Researcher: The target is a TraR/DksA family transcriptional regulator from Intrasporangiaceae: MAKGTTKPTAAGVRAETLPVLPGEEPWTDAEVEEVRQQLLTSIESLTAEIATAEADLADLMRDFGQGAGDDEADSGAKQYERDHEIALTNSARTMLAEAREALERLDNGTFGVCDSCGGPIGKARLQFAPRVVLCVACKTKQERR

The starting design is an 87-residue minibinder: QRTAKELLASKEGLEALRAIRKAAKAGDSKELKKIARTYAKKLEESKDPYEKDFLLTIIEAAKSLTGDNKEYLKSFEKQLKKLEAAQ

A model of the two together, with the target as the first chain:
Amino acid sequence: MAKGTTKPTAAGVRAETLPVLPGEEPWTDAEVEEVRQQLLTSIESLTAEIATAEADLADLMRDFGQGAGDDEADSGAKQYERDHEIALTNSARTMLAEAREALERLDNGTFGVCDSCGGPIGKARLQFAPRVVLCVACKTKQERR
Amino acid sequence: QRTAKELLASKEGLEALRAIRKAAKAGDSKELKKIARTYAKKLEESKDPYEKDFLLTIIEAAKSLTGDNKEYLKSFEKQLKKLEAAQ
Repeated sequence: MAKGTTKPTAAGVRAETLPVLPGEEPWTDAEVEEVRQQLLTSIESLTAEIATAEADLADLMRDFGQGAGDDEADSGAKQYERDHEIALTNSARTMLAEAREALERLDNGTFGVCDSCGGPIGKARLQFAPRVVLCVACKTKQERR
Repeated sequence: QRTAKELLASKEGLEALRAIRKAAKAGDSKELKKIARTYAKKLEESKDPYEKDFLLTIIEAAKSLTGDNKEYLKSFEKQLKKLEAAQ
């Protein structure tokens, strides 16, 4: 029975049912709500940032033919700026996807479950980095590759 | 054996987290990457699973703040303040 003792997350997942490592205290509703609000705020911020960057990149790409008369030094600087903005936009898209996936994990009760082995990730890590998906053992194996 | 939370709240843990905060506020991606690499070497040598969780927490926090995300910095500062208040 999920009602009355803790406020369910969206979709009725109770905070105390989320996995923790041995020796860690159970998640509280306040702690889960903190993570949820951080993720929601990050999703909103990244979505707006990406929309602006995509509009700016579209303008830059469309203006290529109109600016083709620039000298070579100016063209090199403009190309570097475009490449830099593309890289920043791709990084923001990756972060947005990861934040959305973390929010889904909160909603479906898999937050804190290692994607590789199904064991607990760790509450301490998730409070500082809520987008992580692997426990220490599996993360260590991945980096060894 | 101390848990990852206890290690994060220790003198060493707080010093590392404060260094991350300082570097993130300054936009110093080189320093954030240096912190992550320093702690990754310690992780390779560690044999204690709770210490490994602590070390990986530091590494992941530094990496998450590299390239700047103001919302993650706000969340990071809230968690650091909670650890400091638990002293």

How does it sit?

Modeller: Every structure and binding outcome here is a computed prediction, not a measurement. Binder helices 4 and 5 form most of the interface. On helix 4, K52, D53 and L56 lie against target V136, and E60 pairs with target R125. Binder L17, T57, F76, Q79 and L83 surround target F128, while helix 5 also runs past target E34, Q38 and S42.

Researcher: Binder K52 rests on target V136. How does K52R stack up against the starting design, our first template?

Modeller: Behind it in predicted binding. The arginine hydrogen-bonds to target T140 but leaves V136, and binder Y72 loses target P130. In this setting, the new bond may not repay the lost packing.

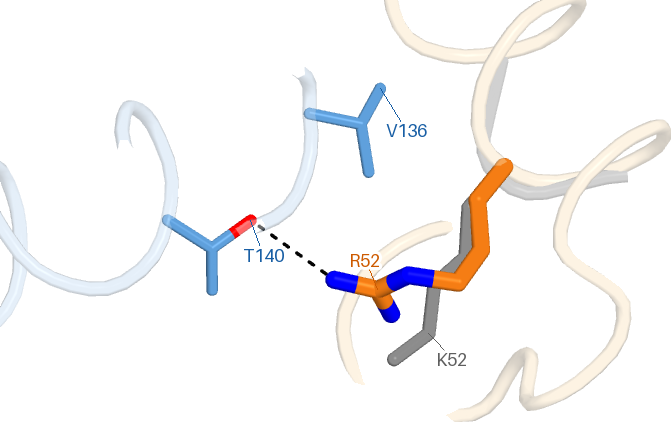
K52R near target V136 and T140, with the old side chain gray, the new one orange and target residues blue. In every panel, a dashed line is a polar contact in that particular model; a bond that most other predictions lack is treated as absent in the text.

Researcher: Binder A4 grazes target A124, Y50 hydrogen-bonds to the backbone of target P22, and E71 lies against target T41 and S42. Does A4M/Y50H/E71K hurt or help?

Modeller: It hurts predicted binding badly. No reliable bound arrangement emerges, and the blame cannot be divided among the swaps.

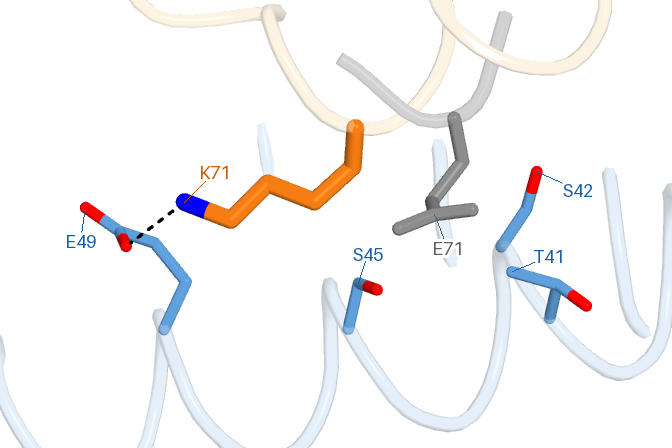
E71K near target T41, S42, S45 and E49.

Researcher: Binder K52 and D53 both touch target V136. Will K52R/D53N let the binder engage more strongly?

Modeller: No, less strongly, as modelled. R52 again trades target V136 for T140. N53 touches target R125 and V136, while binder Y72 loses target Q38. The arginine may contribute, given its result alone.

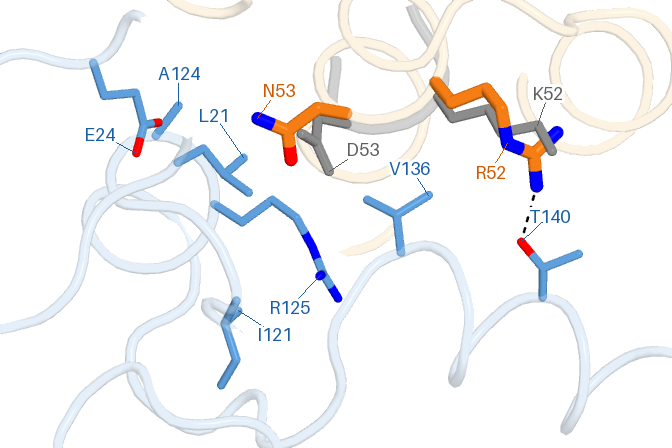
K52R/D53N near target R125, V136 and T140.

Researcher: Binder A4, on helix 1, only brushes target A124. Does A4H weaken the interaction?

Modeller: Yes, the predicted interaction weakens greatly. Histidine settles against A124, but binder Y50 loses its bond to target P22 and binder K52 leaves target V136. Extra bulk here may push helix 4 out of position.

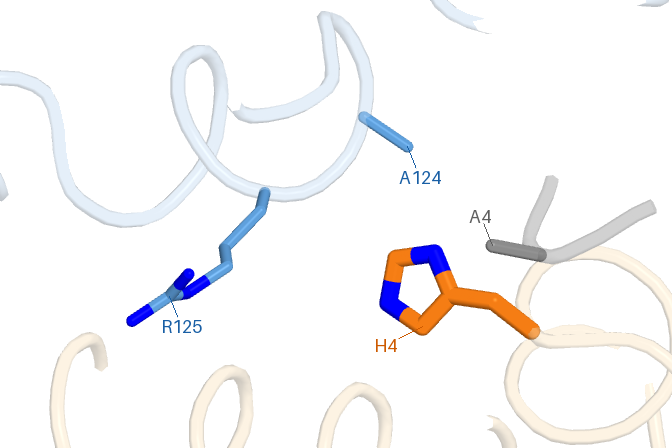
A4H beside target A124 and R125.

Researcher: Binder E60 forms a salt bridge with target R125 and touches target V132. Should I expect E60L to boost binding?

Modeller: No, expect a steep decline, with no dependable placement on the target. Leucine cannot pair with arginine's positive charge, so the missing salt bridge is a likely cause.

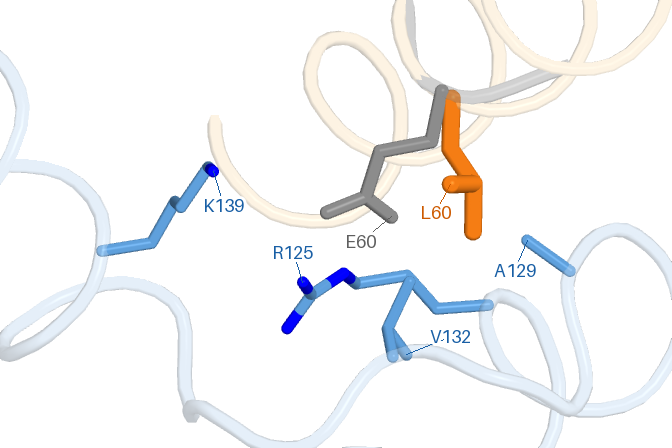
E60L overlaid on the template's pose, near target R125 and V132.

Researcher: Binder D53 touches target V136, and E71 touches target T41 and S42. How does D53N/E71L compare with the template?

Modeller: Ahead of it in predicted binding, so it becomes the template. N53 keeps target V136, and L71 meets target S45. Binder Y72 gains target M95 while leaving Q38 and P130. Shedding negative charges may make these surfaces easier to bury, but neither swap can be credited alone.

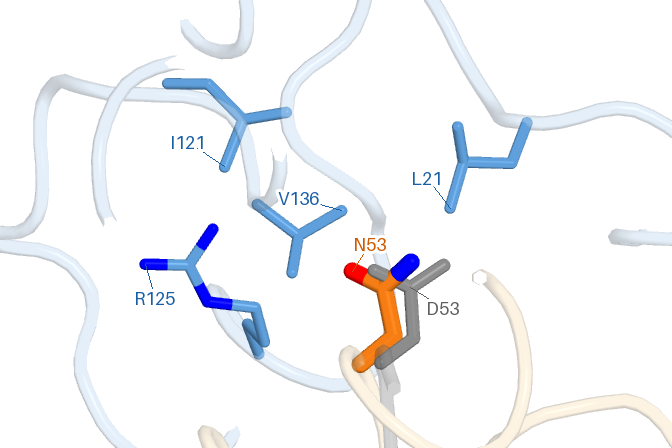
D53N among target L21, I121, R125 and V136.

Researcher: With binder A4 skimming target A124 and K52 on target V136, say whether A4R/K52Y hurts or helps.

Modeller: It hurts severely in the prediction, leaving no convincing complex. Crowding at position 4 would fit the histidine result, though the tyrosine could also contribute.

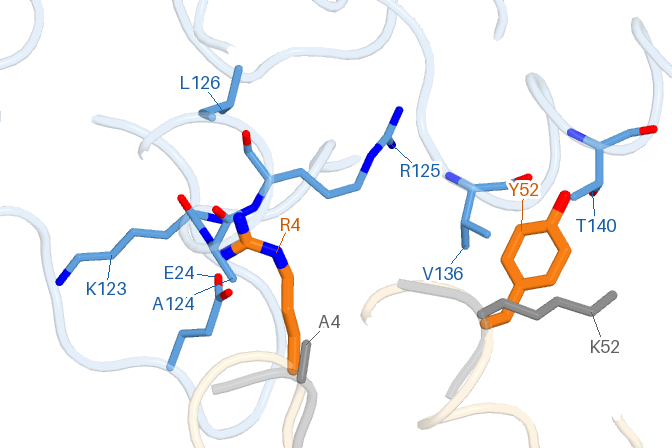
A4R/K52Y overlaid on the template's pose, near target A124, V136 and T140.

Researcher: On binder helix 5, L71, Y72 and L83 touch target S45, M95 and F128, respectively. Will L71E/Y72F/L83I engage the target more strongly?

Modeller: No, far less strongly, by prediction. E71 touches target T41, F72 meets target S42, M95 and R131, and I83 keeps target F128. These contacts do not explain so large a drop.

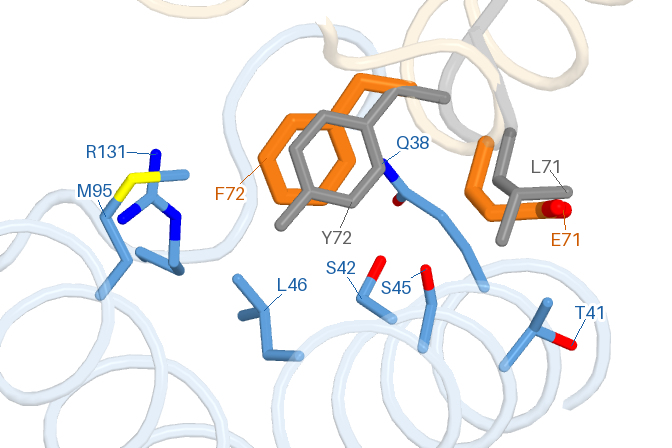
L71E/Y72F near target T41, S42, S45, M95 and R131.

Researcher: Binder L56 nestles among target R125, V136 and K139, while N69, in a binder loop, grazes target M95. Does L56G/N69E weaken the interaction?

Modeller: Yes, the modelled interaction weakens. G56 makes a backbone hydrogen bond to target R125, and E69 touches target M95 and pairs with R131. Binder K63 pairs with target E143, and binder L43 shifts from target T140 to V136, which binder K52 and N53 leave. The new salt bridges apparently cannot replace leucine's packing.

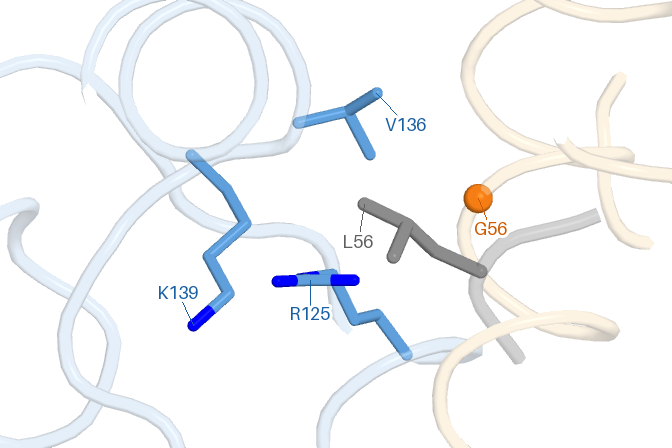
L56G beside target R125, V136 and K139.

Researcher: Binder A61 just reaches target F128, and binder F76 lies against that ring. Should I expect a boost from A61N/F76L?

Modeller: No, expect a large decline, with the binder's position unresolved. Losing an aromatic partner for F128 or adding a larger polar group nearby could each be responsible.

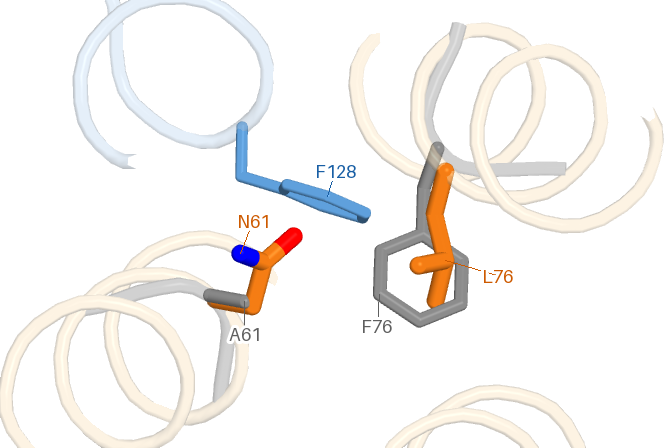
A61N/F76L overlaid on the template's pose, beside target F128.

Researcher: Binder L56 contacts target R125, V136 and K139. How does L56I stack up against the template?

Modeller: Far behind in predicted binding, without a trustworthy docking. Isoleucine is just as large and similarly hydrophobic, but branches closer to the backbone. That suggests shape matters here, for the fit or for the helix itself.

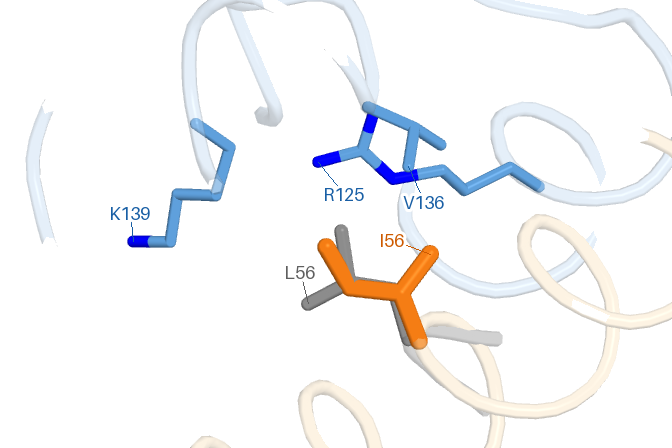
L56I beside target R125, V136 and K139.

Researcher: Binder K52 sits on target V136, and L71 on target S45. Does K52F/L71R hurt or help?

Modeller: It hurts predicted binding sharply, and no clear binding mode remains. Restoring charge at position 71 may be costly, but its effect cannot be separated from that of the ring at 52.

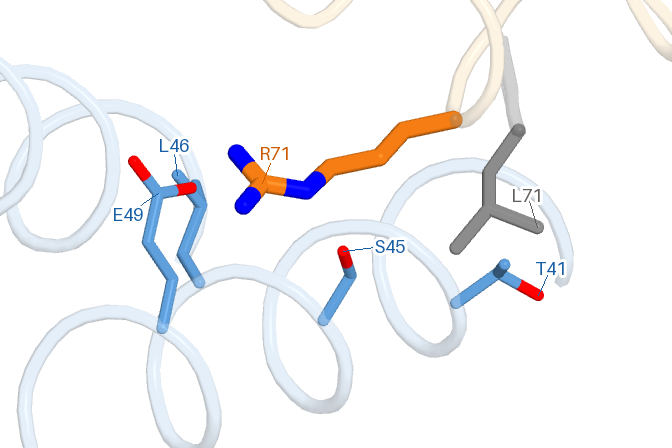
L71R overlaid on the template's pose, near target T41, S45, L46 and E49.

Researcher: Binder P49, on helix 4, has no consistent target contact, while E60 pairs with target R125 and touches V132. Will P49A/E60R give stronger engagement?

Modeller: No, the prediction is much weaker binding, with no settled placement. Reversing the charge at position 60 probably sets two arginines repelling each other, although P49A is not ruled out.

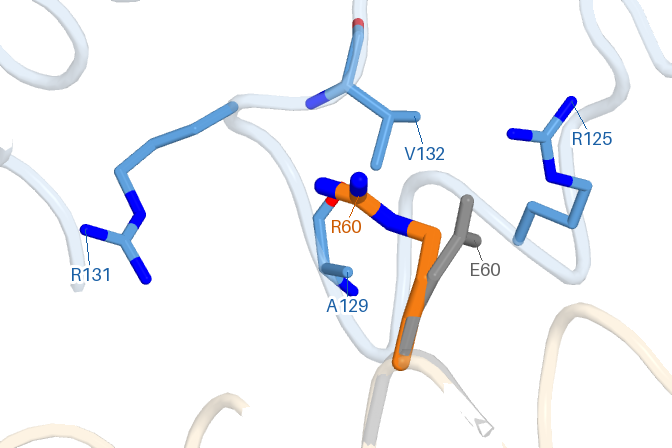
E60R overlaid on the template's pose, near target R125, R131 and V132.

Researcher: Binder S75, on helix 5, lies against target Q38. Does S75N weaken the interaction?

Modeller: No, the predicted interaction tightens, and this design becomes the template. N75 keeps target Q38 and adds a hydrogen bond to the backbone of target Q127. The longer amide side chain seems to span a gap that serine cannot.

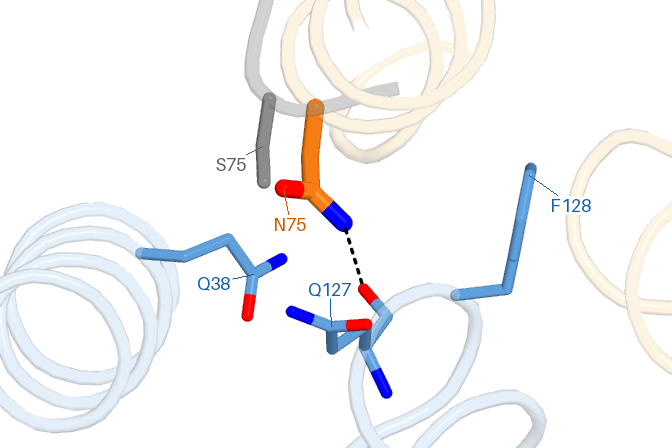
S75N beside target Q38, Q127 and F128.

Researcher: Binder S64 hydrogen-bonds to target R131. Binder Q79 hydrogen-bonds to target E34 and touches Q127 and F128. Should I expect S64E/Q79V to boost binding?

Modeller: No, expect a large fall. E64 forms a salt bridge with target R131, but V79 retains only target F128, and binder T3 loses target G23. Glutamine's reach and polar tip may be worth more than the added charge pair.

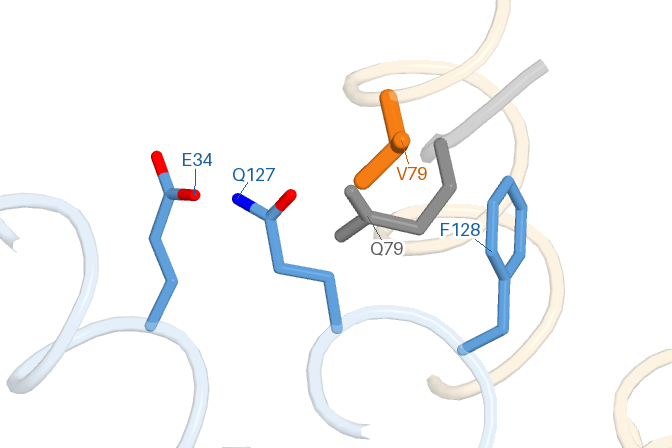
Q79V near target E34, Q127 and F128.

Researcher: Binder L17, on helix 2, touches target F128. L56 meets target R125, V136 and K139, and L71 now rests on target S42 and L46. Where does L17V/L56F/L71Q stand against the template?

Modeller: Far behind in computed binding, with no credible bound structure. The swaps shrink one leucine, enlarge another and make the third polar, and any of these could spoil the packing.

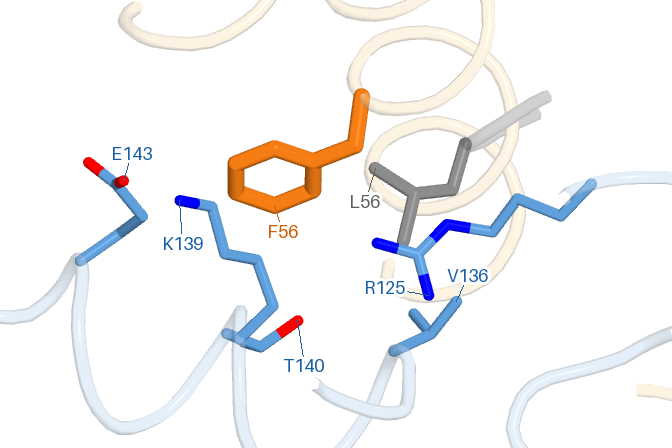
L56F near target R125, V136 and K139.

Researcher: Binder L56 sits among target R125, V136 and K139, and E60 pairs with that same arginine. Say whether L56P/E60D hurts or helps.

Modeller: It hurts predicted binding greatly. D60 keeps the salt bridge and touches target A129 and V132, but P56 retains only target V136, which binder K52 and N53 lose. Binder Y72 replaces L71 at target S42 and bonds to target R131. Proline probably distorts helix 4, and the shorter acid may also shift the fit.

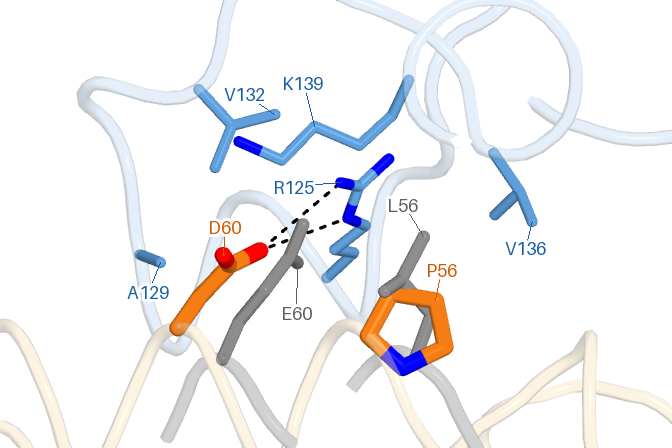
L56P/E60D near target R125, A129, V132, V136 and K139.

Researcher: Binder L56 and E60 have those same template contacts around target R125, and K78 leans on target E34. Will L56A/E60R/K78F engage more strongly?

Modeller: No, much less strongly in the prediction, and its placement is uncertain. Reduced packing at 56, repulsion at 60 and loss of a positive charge beside target E34 are all plausible causes.

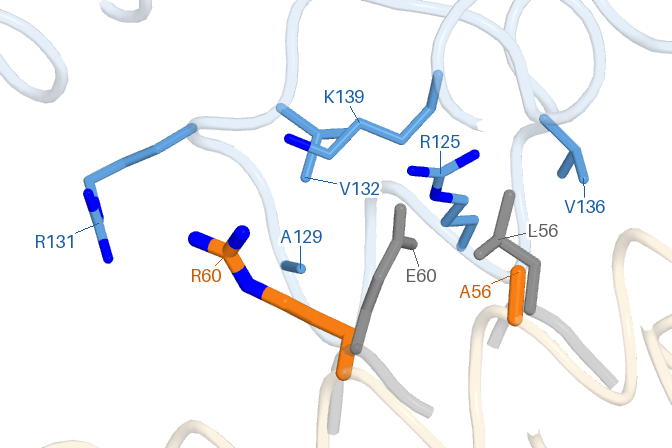
L56A/E60R near target R125, V132, V136 and K139.

Researcher: In the template, binder Y50 only brushes target P22, K52 rests on target V136, and A61 grazes target F128. Does Y50H/K52R/A61S weaken the interaction?

Modeller: No, the modelled interaction tightens, making this the template. H50 lies against target L21 and E24 and hydrogen-bonds to the P22 backbone. R52 bonds to target T140 while keeping V136, and S61 still only skims target F128. Binder N75 gains a bond to the F128 backbone, although binder T3, T57 and Q79 lose contacts with target G23, R125 and E34, respectively. Since K52R alone sets the starting design back, its effect may depend on its neighbours, and no single swap earns the credit.

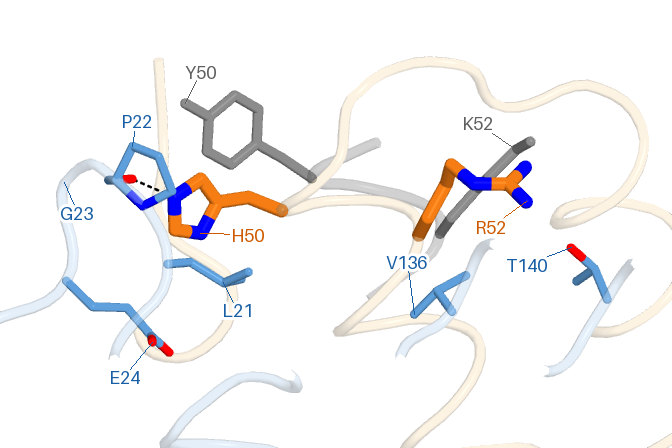
Y50H/K52R near target L21, P22, E24, V136 and T140.

Researcher: Which design is best overall?

Modeller: That one, carrying Y50H/K52R/D53N/A61S/E71L/S75N. It is predicted to bind far better than the start, with a confidently modelled interface. Its sequence is: QRTAKELLASKEGLEALRAIRKAAKAGDSKELKKIARTYAKKLEESKDPHERNFLLTIIESAKSLTGDNKLYLKNFEKQLKKLEAAQ

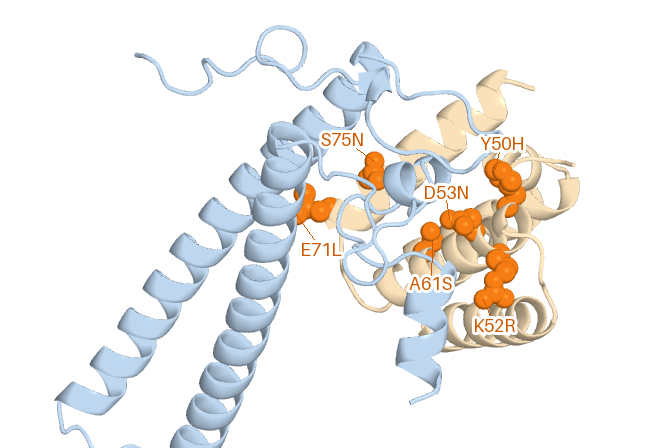
The final complex, with the target pale blue, the binder pale orange and side chains that differ from the start as orange spheres.

Researcher: What does this target want from a binder?

Modeller: On binder helix 4, the predictions favor leucine at 56, fitted against target R125, V136 and K139, and glutamate at 60 to pair with R125. Single swaps support both choices. Around target F128, the best design keeps a largely hydrophobic cradle of binder L17, T57, F76, Q79 and L83, though no swap tests these individually.

On helix 5, the predictions favor asparagine at 75, whose amide reaches the target backbone at Q127 and F128. Binder Y72 lies against target M95 and R131, and the lysines at 78 and 82 complement target E34. Other preferences come only as groups: uncharged N53 and L71, facing target V136 and the helix around target S45, and then H50, R52 and S61, which together bring hydrogen bonds to target P22 and T140.

The predictions argue against bulk at binder position 4, reshaping leucine 56, and removing or reversing the charge at 60. They also caution against trading established packing for a new hydrogen bond or salt bridge, since added polar contacts fare best here when the main packing survives.